# Mutating a nanobody against a glutathione S-transferase family protein

Target, a glutathione S-transferase family protein from Pseudomonadota (possibly a single domain): MIDRRIEAEGFASVMEAIRNTVAGLKDCAIAGPHSYAQIQDLIARSKQRVANFYSDLEQSLKTSAYVAGKGFSVADITTLVTIDFAINAISMPIPETAEAVKTWYAKVAARPSSQA

Starting nanobody: EVQLVESGGGLVQAGGSLRLSCVASGIPLEYYAMAWYRQPPGNERDWVATIYSDSTFYADSVKGRFTVSRDNAKNTLYLQMNSLEPEDTATYYCWDYFNQIWGQGTLVTVSS

Modelled complex:
């Protein structure tokens, strides 16, 4: 439960930053059937939330092997995707001081050899 | 608007194979992450497989039997299901991580 909140808040923060930044998402700043204009000033706050997400994730991973607990789960994949979006779309890589996140990221990213 | 439509479900005998498709329409962003989930009768939705970029990830219960792939030109996600077992019986849904949207689902029934 608690671990799922960090994952969910991180994803929301990253998506908010992306959806207000990317030109192709004009009038689609919020996912769904309705139109919402992009808000330039919101991007800075969204990035602050992303930084807080990295900090919260770091603290959680100091005492948990995986995002949702002791075992690998879909929560790790969602978090990996979230970080990848942050790196590639808004240029927010894992902070250099986030040693537990970096270790976890390397472990999870190396895990998924395609079976096909 | 983003819309996901699954197809390819049906009745199959244990040991058989099925290929599911999920056609996405809307914003065709070829590096977005997509996933398959399944909901067995009377149970919660369980993660099956995820594809993003060139990486694929699988739940332990399907590893080695299921393969997720996509055709970006057709904006279509696939799930190849081999060596099907009765416990694979479920409604299968595709999920788009970026847009946070589900398809309507396609039913797979595996008979013993």

The site was largely helical. Target residues V74, I77, L80, V81 and F85 formed a hydrophobic strip beside the acidic D84, with F11, M15, I18, R19 and L25 in one adjoining patch and the tail from R111 to A116 in another. The starting nanobody met this surface with all three binding loops (CDRs) and part of its framework. Residues are numbered sequentially along each chain, not by an antibody scheme. All structures and outcomes here are computed predictions, plausible but untested by experiment.

## T56Y

The T56Y form of the binder was predicted to grip the target about as tightly as the starting design, which remained the lead. In CDR2, threonine had grazed target P112 and S114, and tyrosine only brushed P112 and S113. The larger ring apparently found little to settle against.

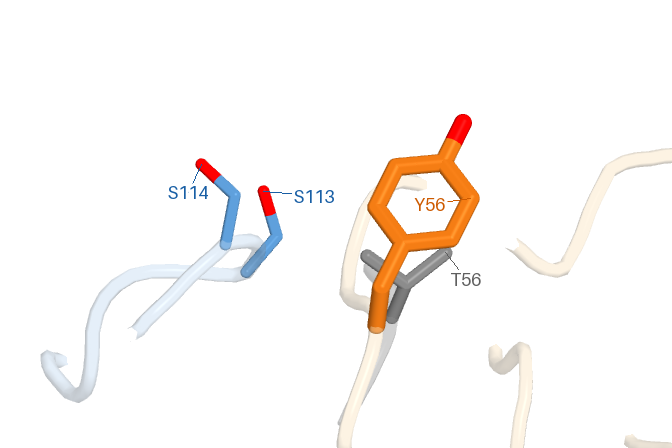
T56Y near target S113 and S114, with the old side chain gray, the new one orange and target residues blue. Each close-up shows one of several predicted models, with close polar atoms joined by dashes; a bond that most other predictions lack is treated as absent in the text.

## T56S

T56S against the current lead was a tie in predicted binding, and it was not kept. Serine also skimmed target P112 and S113, while binder K63 came close to the similarly charged target R111. Side-chain size seemed to matter little at this peripheral position.

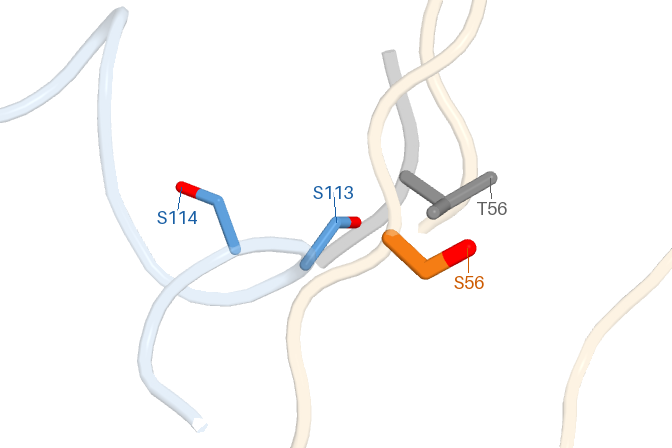
T56S beside target S113 and S114.

## A33V

Mutant A33V was predicted to be strongly affinity-lowering. The CDR1 alanine had rested against target V81, but with valine the binder could not be placed reliably. There were therefore no new contacts to interpret, although a branched side chain may have been too bulky for the space.

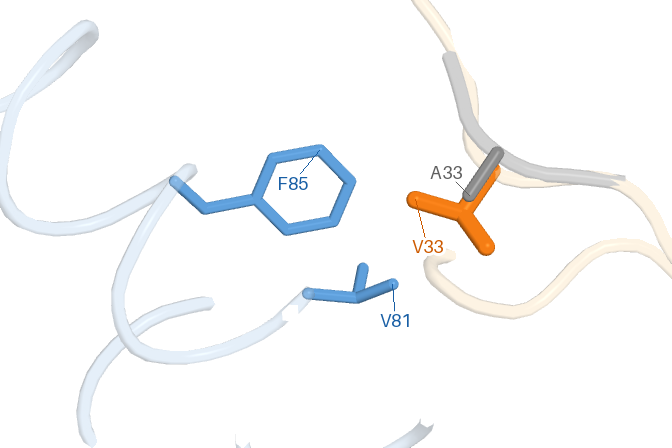
A33V laid onto the earlier design's pose, with target V81 and F85.

## Y52D

Set against the current lead, Y52D was expected to bind far more weakly. The CDR2 tyrosine had lain across target L80, V81 and D84, whereas the mutant had no dependable binding geometry. Aspartate probably suffered both from covering the hydrophobic strip poorly and from bringing a negative charge near target D84.

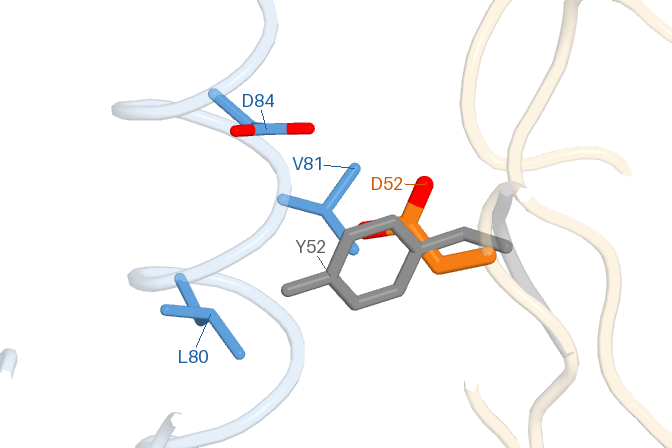
Y52D laid onto the earlier design's pose, with target L80, V81 and D84.

## Y32G

The Y32G form gripped the target more tightly in the model and became the current lead. Neither tyrosine nor glycine at this CDR1 position held a steady contact. Elsewhere, however, binder Y31 and Y97 settled against target F85, and binder K63 against target S114. The benefit thus appeared indirect, perhaps because glycine let neighbouring residues adjust.

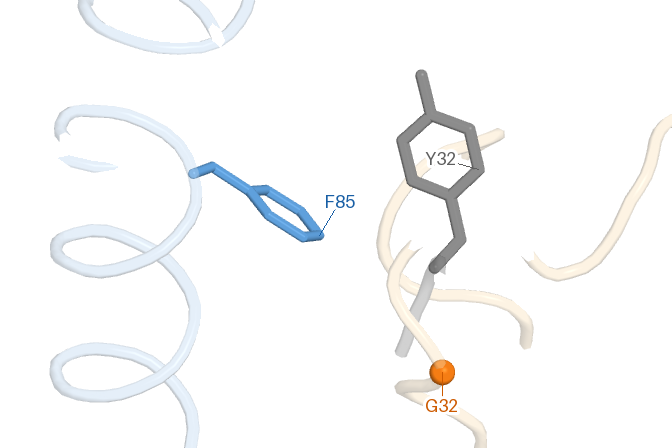
Y32G near target F85.

## A33V on the G32 background

Between A33V and the current lead, the predicted advantage again lay heavily with the lead. Alanine had still touched target V81, and valine again left the complex without a credible arrangement. Trimming the adjacent residue had evidently not made this position more tolerant.

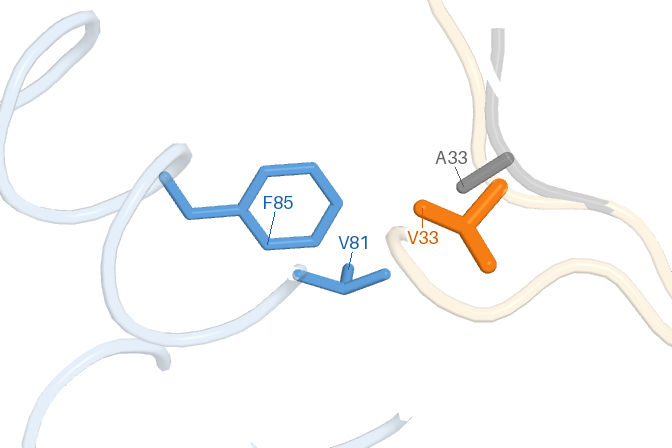
A33V overlaid on the earlier design's pose, beside target V81 and F85.

## Y58F, Y97W, F98L and N99G

The mutant combining Y58F, Y97W, F98L and N99G was computed to be affinity-lowering and was dropped. In CDR2, F58 leaned on target S114, which tyrosine had only grazed. In CDR3, W97 kept target V81 and F85 and added F11, while G99, like the asparagine before it, skimmed target R19 and A31.

L98 exchanged the phenylalanine's contacts with target M15, I18 and F85 for a backbone hydrogen bond to R19. Binder Y52 also lost a hydrogen bond to target D84. These losses may have outweighed the gains, but no single mutation could be blamed.

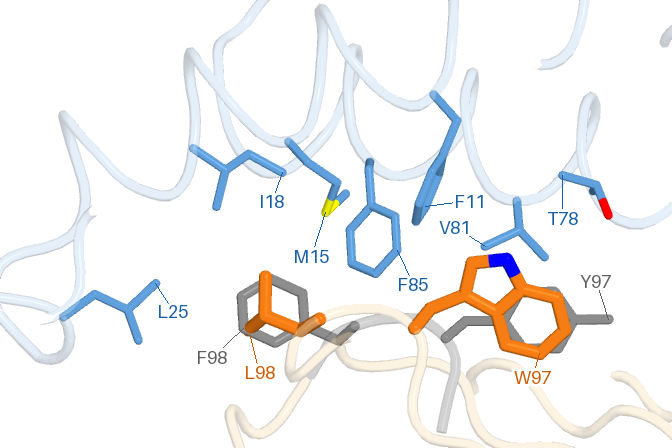
Y97W and F98L among target F11, M15, I18, L25, V81 and F85.

## Y31F, S55N, Y58F and Y97R

Compared with the current lead, the mutant carrying Y31F, S55N, Y58F and Y97R was predicted to bind far more weakly, and its placement was uncertain. In the lead, Y31 had touched target F85, S55 had no steady partner, Y58 had brushed the target's tail, and Y97 had covered target V81 and F85. Putting a charged arginine on that hydrophobic surface was a plausible cause, though it was not tested alone.

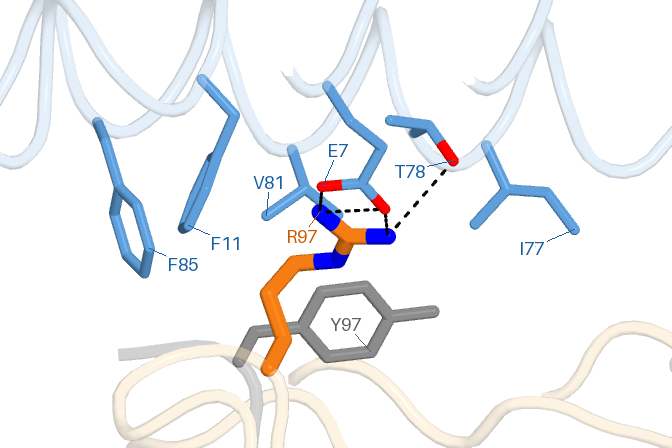
Y97R with target E7, F11, I77, T78, V81 and F85.

## Y52V

The Y52V form was predicted to hold the target more tightly and became the current lead. Valine kept the contact with target V81 but gave up L80 and D84, including the hydrogen bond. Binder Y31 also loosened from target F85.

In return, binder F57 reached target A109, and target R19 gained a contact from F98 and a hydrogen bond from N99. A smaller residue may have let the loops seat differently. The contrast with aspartate suggested that hydrophobic character mattered more here than the hydrogen bond.

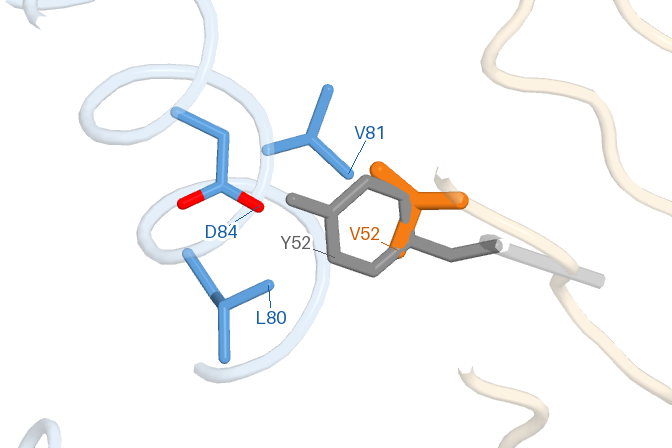
Y52V facing target L80, V81 and D84.

## Y31I, V52F, F57H and F98L

With Y31I, V52F, F57H and F98L together, the predicted advantage went to the mutant, and all four were carried forward. F52 spanned target L80, V81 and D84, where valine had reached only V81. H57 retained target I77 and L80 but released V108 and A109, and I31 lost the tyrosine's faint contact with target F85.

L98 traded broad packing against target M15, I18, R19, L25 and F85 for a backbone hydrogen bond to R19, while binder Y97 exchanged target F85 for F11. Renewed aromatic coverage at position 52 may have helped, but the contacts did not clearly explain the gain.

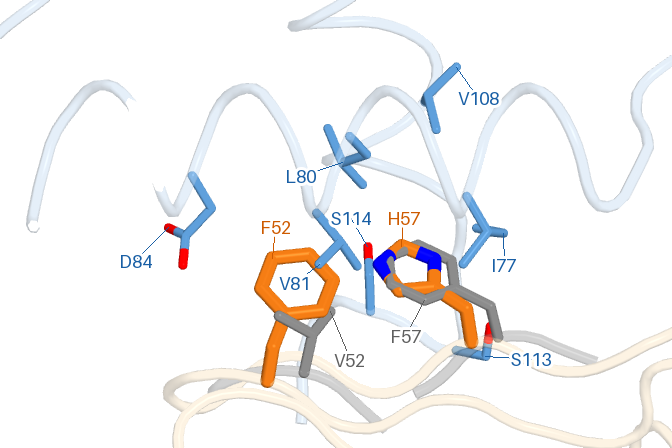
F57H and V52F with target I77, L80, V81, D84 and V108.

## L29I, D54G, S55G and L98F

The combination of L29I, D54G, S55G and L98F was modelled as affinity-preserving, and the lead stood. Binder positions 29 and 55 had no steady contacts before or after, and G54 just reached target D84. F98 recovered target M15, I18, R19, L25 and F85 while keeping the backbone hydrogen bond. In this company, a broader contact surface brought no net benefit.

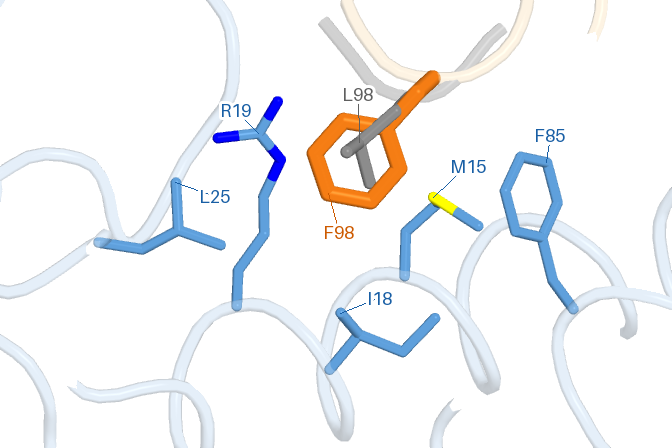
L98F among target M15, I18, R19, L25 and F85.

## G32Y and N99Q

Relative to the current lead, the mutant with G32Y and N99Q was expected to bind more tightly, and it took over. Where glycine had grazed target F85, tyrosine lay against it and formed a hydrogen bond to D84. Q99 stayed peripheral, adding a light touch on target L25 to those on R19 and A31. Binder P28 also gained target L25, and Y58 gained target S114.

Tyrosine suits a hydrophobic surface bordered by an acid, although its contribution was not isolated. Removing this same residue had helped earlier, when it lacked steady contacts, so its value probably depended on its neighbours.

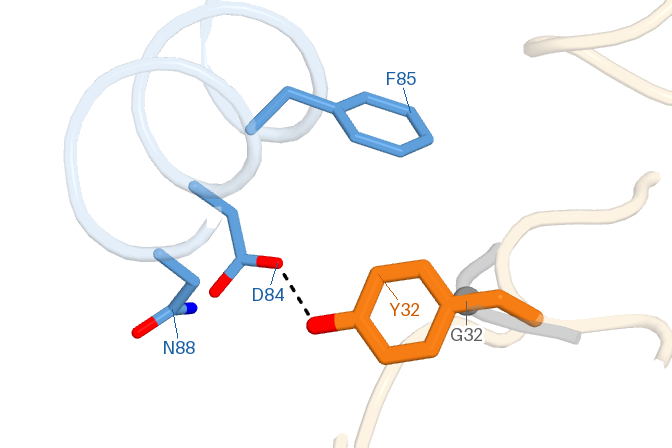
G32Y beside target D84, F85 and N88.

## L29Y and Y97M

The form bearing L29Y and Y97M was predicted to grip far less tightly. In CDR1, L29 had by now settled against target G24 and L25, whereas tyrosine scarcely reached L25. M97 kept target F11 and V81 and added T78. Beyond the mutated sites, binder P28 lost target L25, and both F52 and H57 lost target L80. Either mutation could have caused this wider loosening.

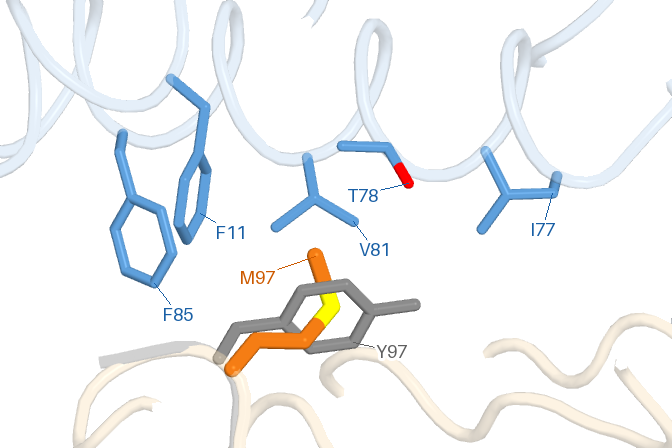
Y97M with target F11, I77, T78, V81 and F85.

## Y58R

Y58R and the current lead were about level in predicted binding, so tyrosine stayed. Its ring had rested on target S113 and S114, with a hydrogen bond to S114. Arginine instead bonded to the backbone of target Q115, and binder K63 no longer sat near the positive target R111. These changes may have offset one another.

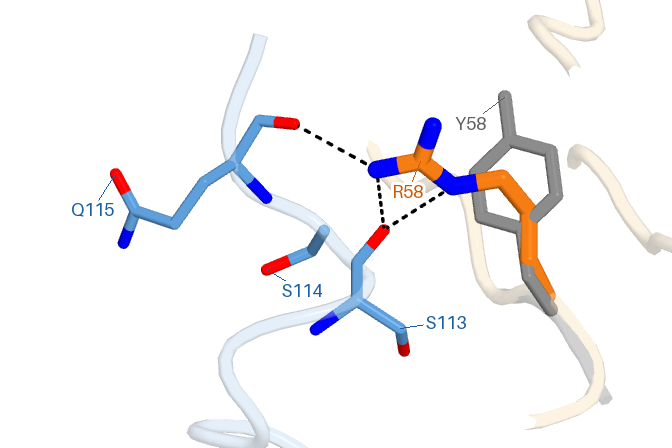
Y58R beside target S113, S114 and Q115.

## Y58L

Mutant Y58L was also predicted to preserve affinity and was not adopted. Leucine gave up the contacts with target S113 and S114 and made no steady replacements. This suggested a simpler reading of the arginine result: contacts between position 58 and the target's tail contributed little.

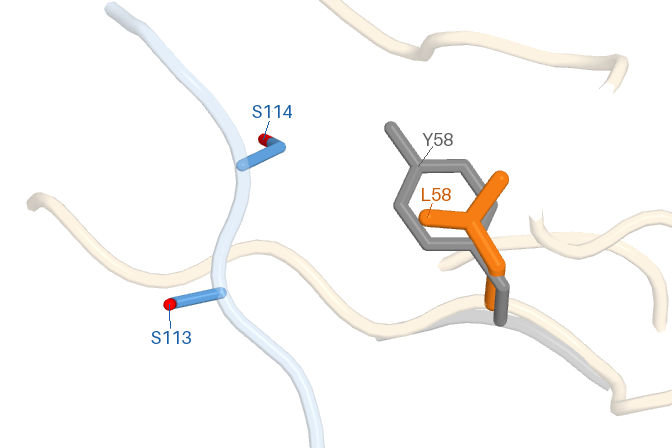
Y58L near target S113 and S114.

## L29P, F52Y, L98P and Q99N

Against the current lead, the mutant with L29P, F52Y, L98P and Q99N was computed to bind far more weakly. P29 lost target G24 and L25, and Y52 gained a hydrogen bond to target D84 but lost L80. P98 touched target M15 in place of the backbone bond to R19, while N99 formed its own hydrogen bond to R19.

The whole binder shifted. Its E30 met target V22, but Y32 left target D84 and F85, and Q100 left target F11. Proline restricts the backbone and may have reshaped both loops, though the individual effects could not be separated.

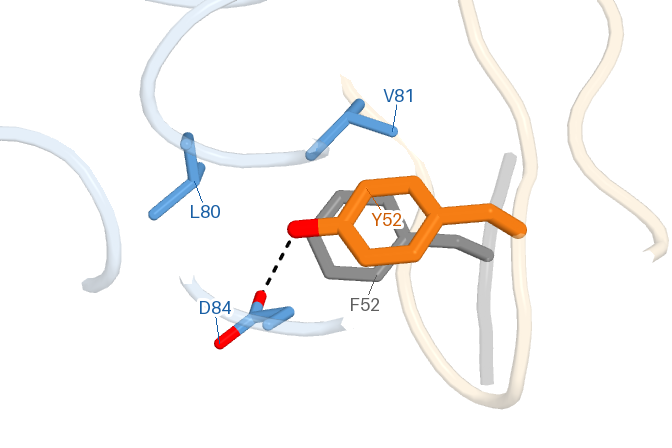
F52Y facing target L80, V81 and D84.

## The resulting design

The best design was the lead established by G32Y and N99Q: EVQLVESGGGLVQAGGSLRLSCVASGIPLEIYAMAWYRQPPGNERDWVATIFSDSTHYADSVKGRFTVSRDNAKNTLYLQMNSLEPEDTATYYCWDYLQQIWGQGTLVTVSS

It differed from the start by Y31I, Y52F, F57H, F98L and N99Q, with position 32 restored to tyrosine. It was predicted to bind far better than the starting nanobody, through a confidently modelled interface.

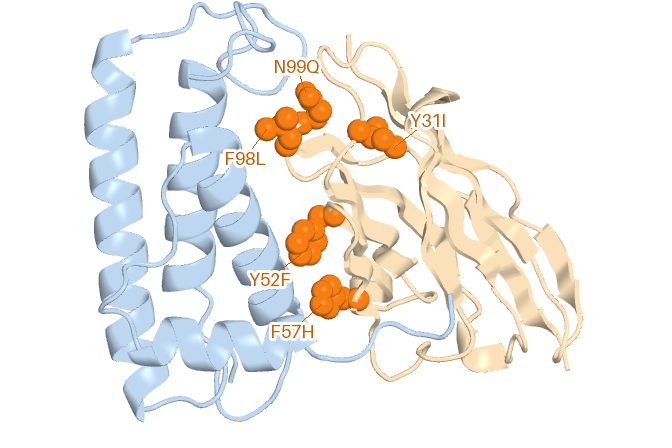
The final complex, with the target pale blue, the binder pale orange and side chains that differ from the start as orange spheres.

## What this target wants from a binder

The predictions favored hydrophobic coverage of the target strip from V74 to F85, supplied by binder A33, W47, T50, F52, H57 and Y97. Position 33 did best kept small, and position 52 suited a nonpolar residue such as valine or phenylalanine. Tyrosine appeared preferable at 97, although every replacement came with other mutations.

Around this core, the favored design set binder Y32 against target D84 and F85, P28 and L29 against target L25, and the backbone of residue 98 against target R19, a bond that either leucine or phenylalanine could make. Framework D60 formed a salt bridge with target R111, though its worth was untested. Binder positions 56 and 58 tolerated varied side chains.

The predictions argued against valine at 33 and an acid at 52 and, less certainly, against arginine at 97, tyrosine at 29, and proline at 29 or 98.